User: The target is a Roadblock/LC7 domain-containing protein from Myxococcota.

Target sequence: MNWILEDRRSRRSTDRYIALRYQLEHTRGQGGLEALVLADEEGLVVASSGDATVCEELGAVAPLLGSTFLGRSMPPLLRGAEVAVRPVAVYGQNLFLASVGGGVARDAHMSTTKSGVERILVCN

Starting minibinder sequence: SELEEKFKNLSKEELKERYKESVKEYKELLRRFRKAKAKEKEKLREIKRKAEELLKIVDVLMRRAAPKDDFLFFKFFVLYPNIEDLIDVVERKL

Structure prediction before any mutation:
């Protein structure tokens, strides 16, 4: 990476990455969630909070659950879990915010977190 | 370099497709690593070699994405350290 790109775009990307991790850690703590993941359309985990193994599995399925192909069977580790997924549109591409747990307050926490992710990646 | 020349004039759409390919390769290498036993040294060396090649490719793609698409640059920026981590854990198992 050349010095100019590291000085400007790498700092912006580092700031976004840190902000995303903070947002997810805050939401997981406030919502009592077991796991919370932001994944891209390929299933790469961009940011997460919770058990690493659960987050990886959740990230891998999140694009499938959040796309027009809803209704696919859950992987064995996630079967029976309280899973929710919301797409987050970023410049014509999707990220997928996915969670495990959280009970009745989950949807409110997911909505707030989606807005936070949008502010970090789209409005900033 | 040969990689820099190969990717010199990729469009935004071509760079998006290359991102998909790079993530697919990373995930396949990670899958192979998780199945490989420590005694299977040749498999581990092949995984490492391929991951190192992928890291070089992603580095060039990330630089090509930077002036064209800020979000695509961010995605490559996230992918790059994941590949570095894979290389490190493979090396420690060797």

All structures and binding effects discussed here are computed predictions, not measurements.

Classify the effect of the binder mutation V23L on binding as increased, decreased, or unchanged.

Advisor: Decreased, and sharply, in the prediction. On binder helix 2, V23 rests against target E42. Leucine keeps that contact and, along with binder V78, reaches target L44, but binder Y19 stops packing against target D40. The extra bulk may disturb the fit against this target loop. The starting sequence remains the working design.

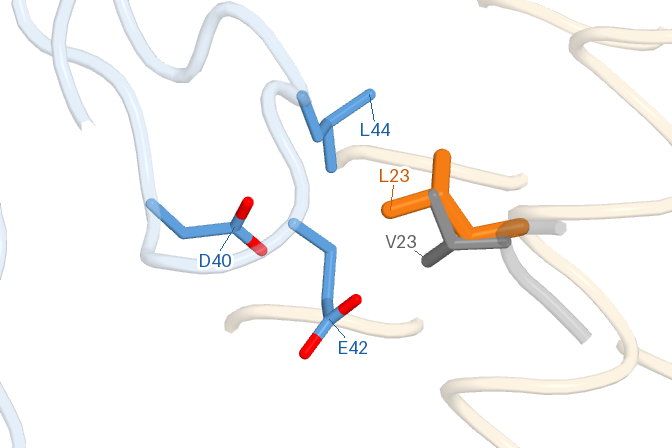
V23L near target D40, E42 and L44, with the old side chain in gray, the new one in orange and target residues in blue. Only one of the repeated predictions is pictured each time, with dashes for its possible hydrogen bonds; only those that persist from model to model count as bonds in the text.

User: True or false: K27Q strengthens binding to the target.

Advisor: False; predicted binding is essentially unchanged. Binder K27, on helix 2, hydrogen-bonds to the backbone of target E42, and glutamine does the same, so the positive charge seems dispensable. K27 stays.

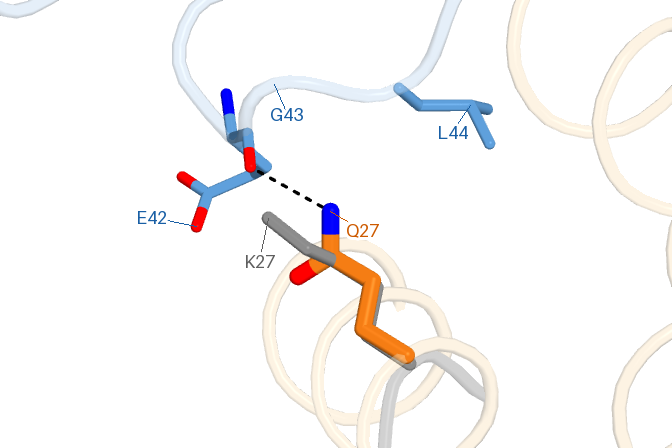
K27Q beside target E42, G43 and L44.

User: If the binder carried E91K, would its binding get stronger?

Advisor: No, it is expected to stay about the same. Neither glutamate nor lysine makes a lasting target contact from this spot on binder helix 4, which probably explains why reversing the charge matters little. The mutation is left out.

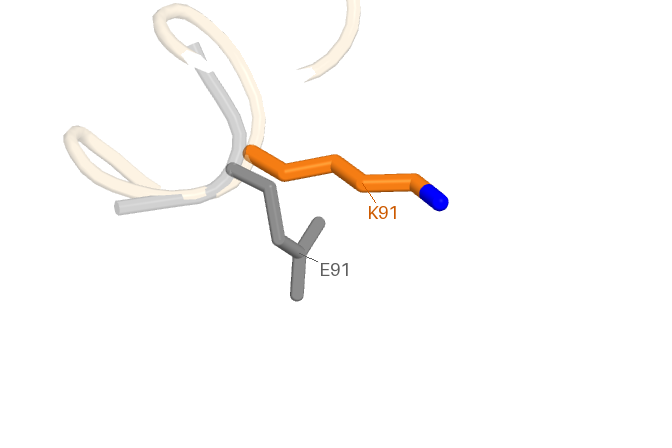
E91K, with no target residue near enough to be drawn.

User: Does the N82V variant hold on to the target more tightly?

Advisor: Seemingly not; its modelled grip stays similar. Binder N82, on helix 4, only grazes target L44. Valine is more hydrophobic but also just brushes it, apparently burying too little surface to help. N82 is retained.

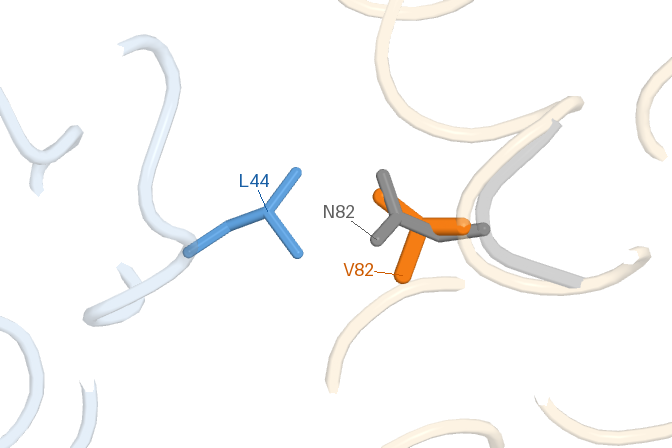
N82V next to target L44.

User: Report the expected binding outcome of M62K relative to the working design.

Advisor: Likely improved, according to the prediction. On binder helix 3, M62 lies against target M1, whereas lysine lightly touches target E6. Binder R63 and A66 now also meet target E6, and binder D70 settles against target R9. A positive charge should suit the nearby glutamate, though the benefit may come largely through these neighbours. M62K joins the working design.

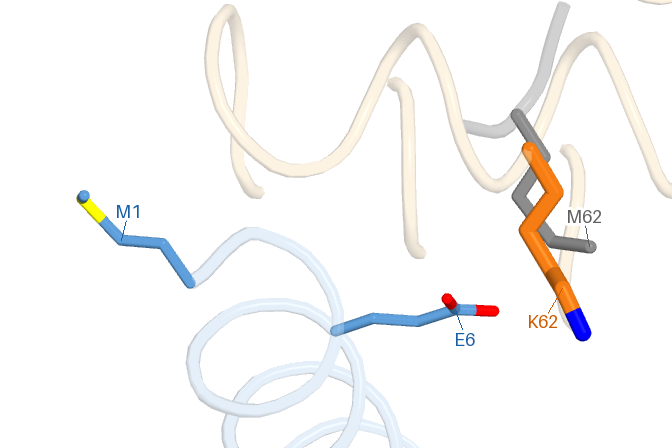
M62K with target M1 and E6.

User: Is binding increased, decreased, or unchanged with F73L?

Advisor: Decreased, as modelled. Binder F73, on helix 4, spans target R9 and S10, while leucine reaches only R9. Binder R63 also leaves target E6, and binder D70 loses its packing and salt bridge with target R9. The broad ring may help seat the binder along this target helix, and it stays.

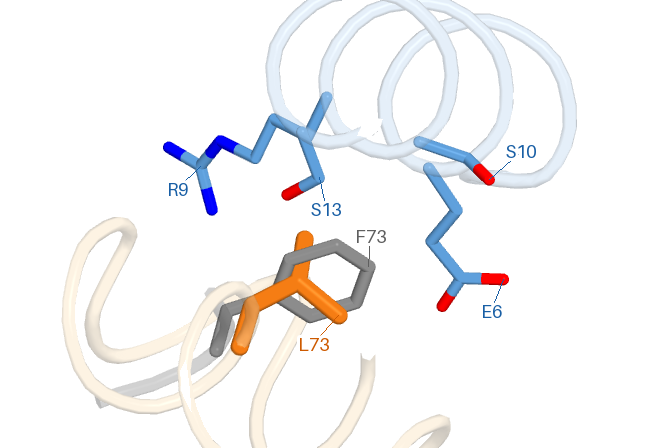
F73L facing target E6, R9, S10 and S13.

User: True or false: V23Y strengthens binding.

Advisor: False; predicted binding gets weaker. Tyrosine extends valine's contact with target E42 to G43 and L44, hydrogen-bonding to the backbones of these last two. Other contacts appear, including binder K75 with target D40, but binder Y26 loses target L44 and binder K27 loses its bond to the target E42 backbone. As with leucine, a larger side chain seems to gain contacts at its neighbours' expense. V23 is kept.

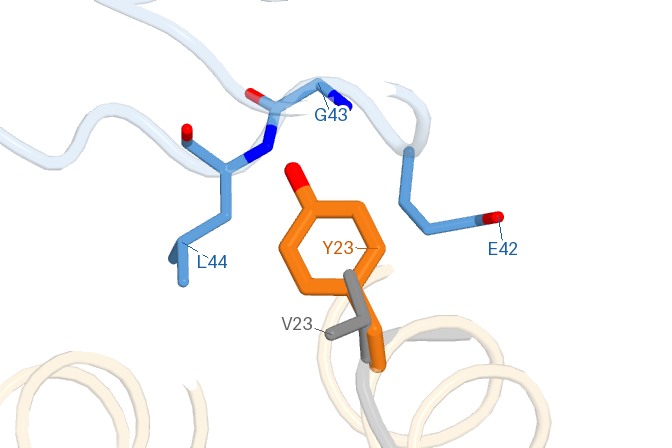
V23Y alongside target E42, G43 and L44.

User: With F77D, would the binder's hold get stronger?

Advisor: No, it is predicted to weaken instead. Binder F77, on helix 4, covers target S13 and T14. Aspartate touches and hydrogen-bonds to S13 but gives up T14. That bond probably cannot repay the lost ring surface and the cost of drawing a charged group out of water. The working design keeps F77.

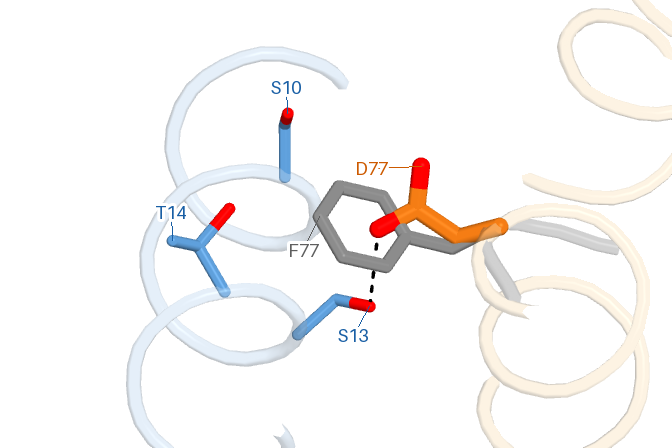
F77D near target S10, S13 and T14.

User: Does the F71M variant grip the target more tightly?

Advisor: Seemingly not; its computed grip stays similar. Binder F71, on helix 4, nestles among target V90, Y91, Q93 and L95. Methionine retains only V90, and binder F74 loses target L121. The thinner contacts do not explain the unchanged outcome, though a flexible hydrophobic side chain may be enough here. F71 remains.

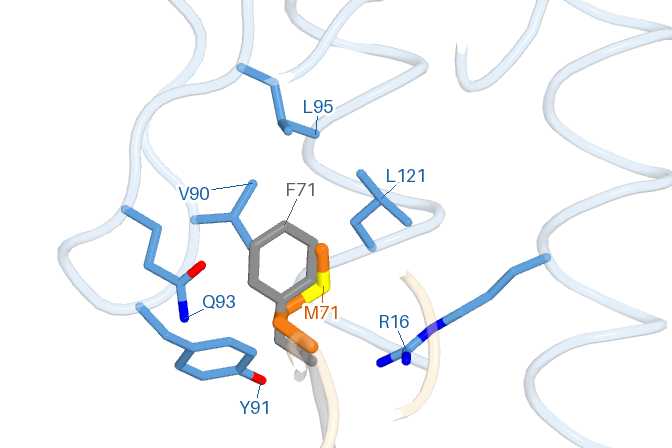
F71M among target V90, Y91, Q93 and L95, with R16 and L121 also drawn.

User: Report the expected outcome of F77N against the working design.

Advisor: Binding is predicted to be impaired. Asparagine touches target S13 but misses T14, which phenylalanine reaches. Binder V23 gains target L44, while binder A66 parts from target E6 and binder D70 from target R9. Since a neutral replacement also suffers, losing the ring looks like a problem in itself, apart from aspartate's charge. F77N is set aside.

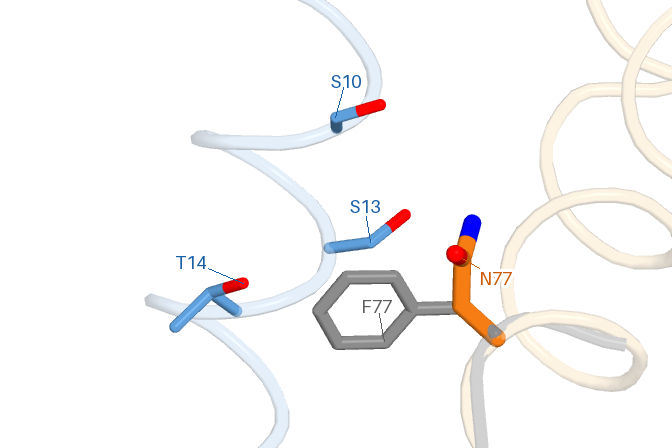
F77N beside target S10, S13 and T14.

User: Classify binding with F77Y as increased, decreased, or unchanged.

Advisor: Essentially unchanged in the prediction. Tyrosine preserves the ring's packing against target S13 and T14 and adds a hydrogen bond to T14. This suggests that the aromatic surface does the work, with the hydroxyl merely trading a bond to water for one to the target. F77 stays.

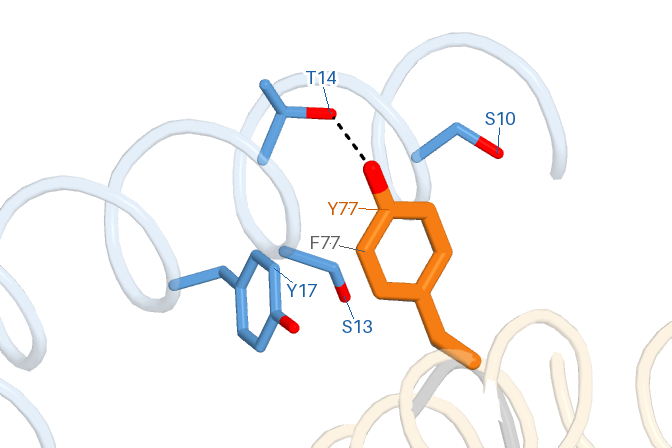
F77Y with target S10, S13, T14 and Y17.

User: True or false: V89R strengthens binding to the target.

Advisor: True, predicted binding improves. Binder V89, on helix 4, has no persistent target contact. The long, positive arginine forms a salt bridge with target E56, and binder R34 gains packing against that same glutamate. Matching the charge of this acidic patch plausibly accounts for the gain. V89R is carried forward with M62K.

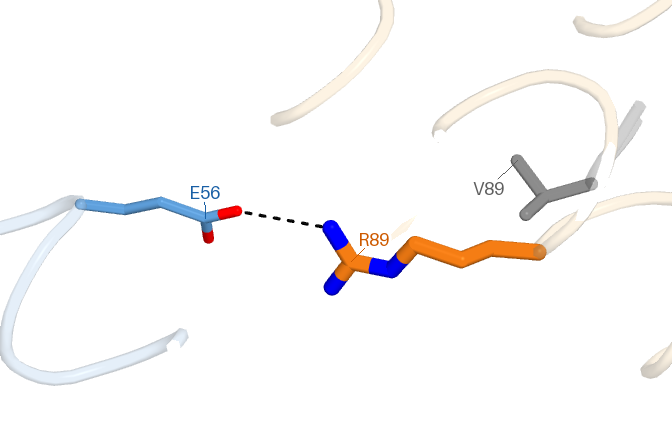
V89R and target E56.

User: If this updated binder carried F77N, would binding get stronger?

Advisor: No, it is expected to weaken greatly. Asparagine replaces the ring's packing across target S13 and T14 with a hydrogen bond to S13. Although binder V23 gains target L44, binder R63 and A66 lose their packing with target E6, as does binder D70 with target R9. Removing the ring appears to loosen the fit along this helix, so the mutation is dropped.

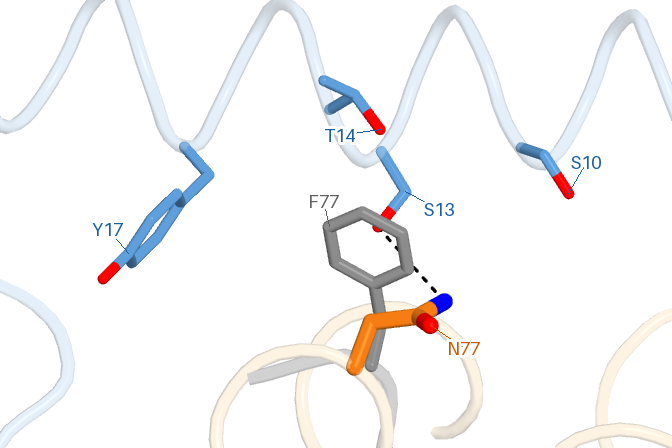
F77N facing target S10, S13, T14 and Y17.

User: Does the P81K variant hold on more tightly?

Advisor: Seemingly yes, as modelled. Binder P81 makes no stable target contact, whereas lysine lies against target Y17. Its long hydrocarbon stem and positive tip both suit an aromatic neighbour. Replacing proline may also steady binder helix 4 by restoring a backbone hydrogen-bond donor; this design cannot separate those effects. P81K enters the working design.

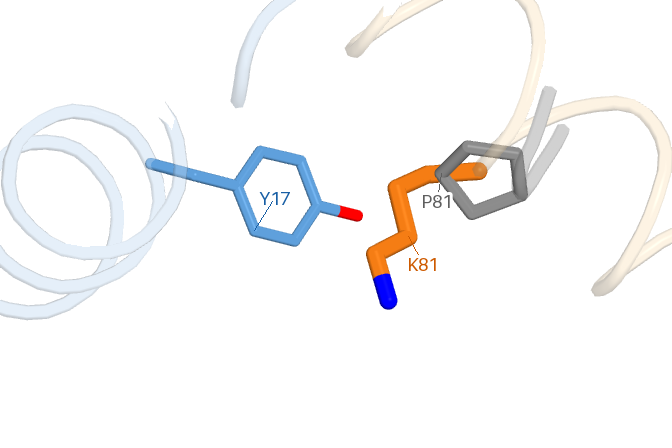
P81K next to target Y17.

User: Report the expected outcome of F77Y relative to this working design.

Advisor: Likely comparable in predicted binding. Binder F77 now touches target Y17 as well as S13 and T14. Tyrosine keeps these contacts and again hydrogen-bonds to T14 without an evident benefit. Either ring seems to serve, and phenylalanine is retained.

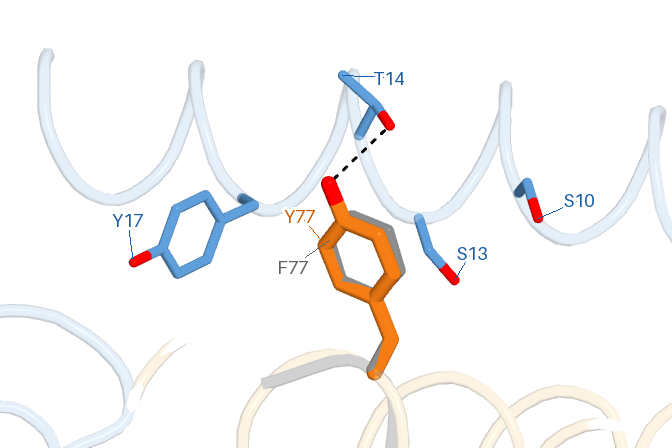
F77Y among target S10, S13, T14 and Y17.

User: Does R63A leave binding increased, decreased, or unchanged?

Advisor: About unchanged, by the prediction. Binder R63, on helix 3, leans on target E6, which alanine hardly reaches. That contact appears dispensable, so it is unlikely by itself to explain the earlier gain from M62K. The working design keeps R63.

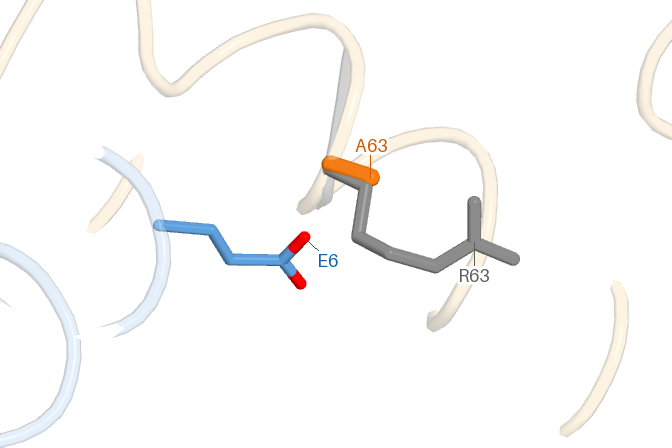
R63A near target E6.

User: True or false: P67W strengthens binding.

Advisor: False; computed binding is essentially unchanged. Binder P67, on helix 3, skims target L5. Tryptophan presses against target N2 and L5 and hydrogen-bonds to E6. The contacts alone do not show why this added surface brings no advantage. P67W is not adopted.

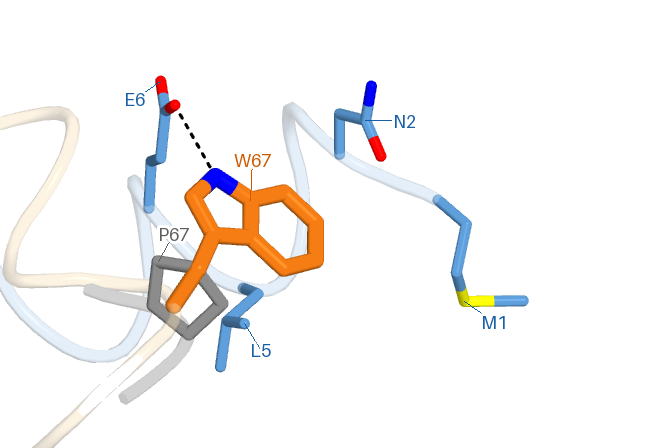
P67W with target M1, N2, L5 and E6.

User: If the binder carried F73W, would it bind more strongly?

Advisor: No, modelled binding weakens instead. Binder F73 now lies across target R9, S10 and S13. Tryptophan keeps R9 and S10 but trades packing at S13 for a hydrogen bond. Binder A66 gains packing with target R9 while binder D70 loses it, and binder V23 and R63 lose target L44 and E6, respectively. With leucine also unfavorable, the site seems to prefer phenylalanine's size and shape. F73 stays.

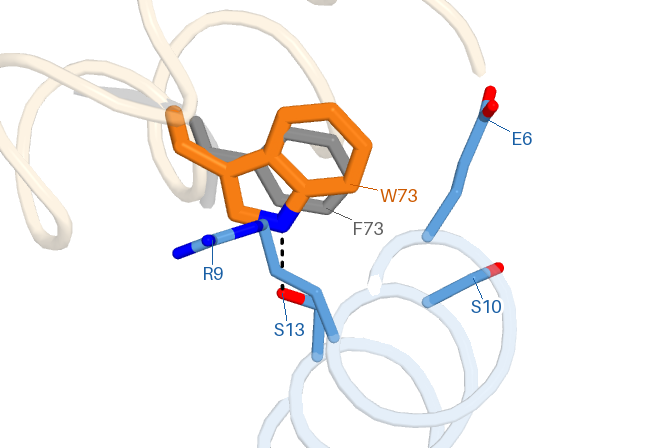
F73W alongside target E6, R9, S10 and S13.

User: Does the D70Q variant hold on to the target more tightly?

Advisor: Seemingly not; its predicted grip stays similar. Binder D70, on helix 4, forms salt bridges with target R9, R12 and R16. Glutamine gives these up but rests against target R9 and Y91 and hydrogen-bonds to R16 and Y91, while binder F73 loses target S13. The new interactions may roughly offset the old. D70 is kept.

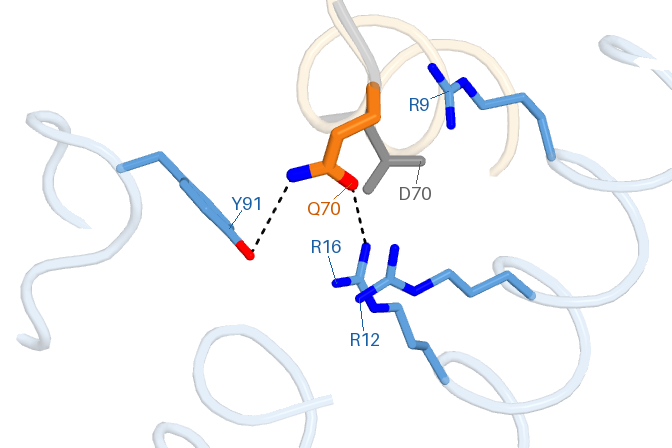
D70Q among target R9, R12, R16 and Y91.

User: Which design is best overall?

Advisor: The one carrying M62K, P81K and V89R. It is predicted to bind far better than the start, with a confidently modelled interface.

Final sequence: SELEEKFKNLSKEELKERYKESVKEYKELLRRFRKAKAKEKEKLREIKRKAEELLKIVDVLKRRAAPKDDFLFFKFFVLYKNIEDLIDRVERKL

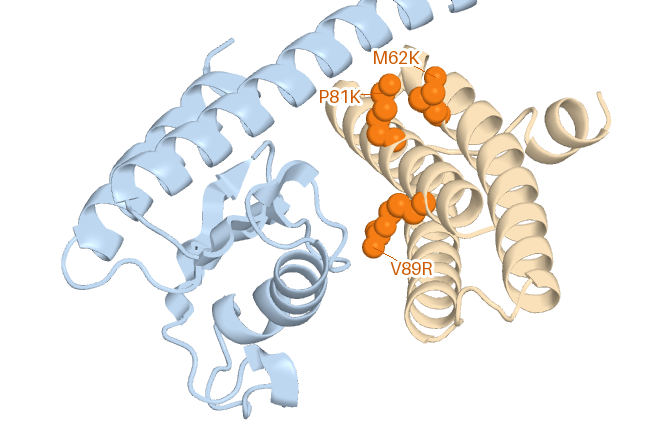
The final complex, with the target in pale blue, the binder in pale orange and side chains that differ from the start as orange spheres.

User: What does this target want from a binder?

Advisor: The predictions favor an aromatic face on binder helix 4 against the target helix that includes R9 through Y17, with phenylalanine at 73 and phenylalanine or tyrosine at 77. Binder 71 accepts phenylalanine or methionine near target V90, and binder 70 accepts aspartate or glutamine beside the target's arginines. Binder F74, V78 and L79 supply further hydrophobic packing, though no mutation tests them.

Around that core, the predictions favor long, positive binder side chains with a partner in reach: K62 near target E6, K81 against target Y17 and R89 paired with target E56. On binder helix 2, they favor a compact valine at 23 and accept either lysine or glutamine at 27 as a donor to the target E42 backbone.

The binder changes they disfavor are leucine or tyrosine at 23, leucine or tryptophan at 73, and small polar residues at 77. Extra contacts or hydrogen bonds alone do not ensure better predicted binding, especially when they displace existing packing.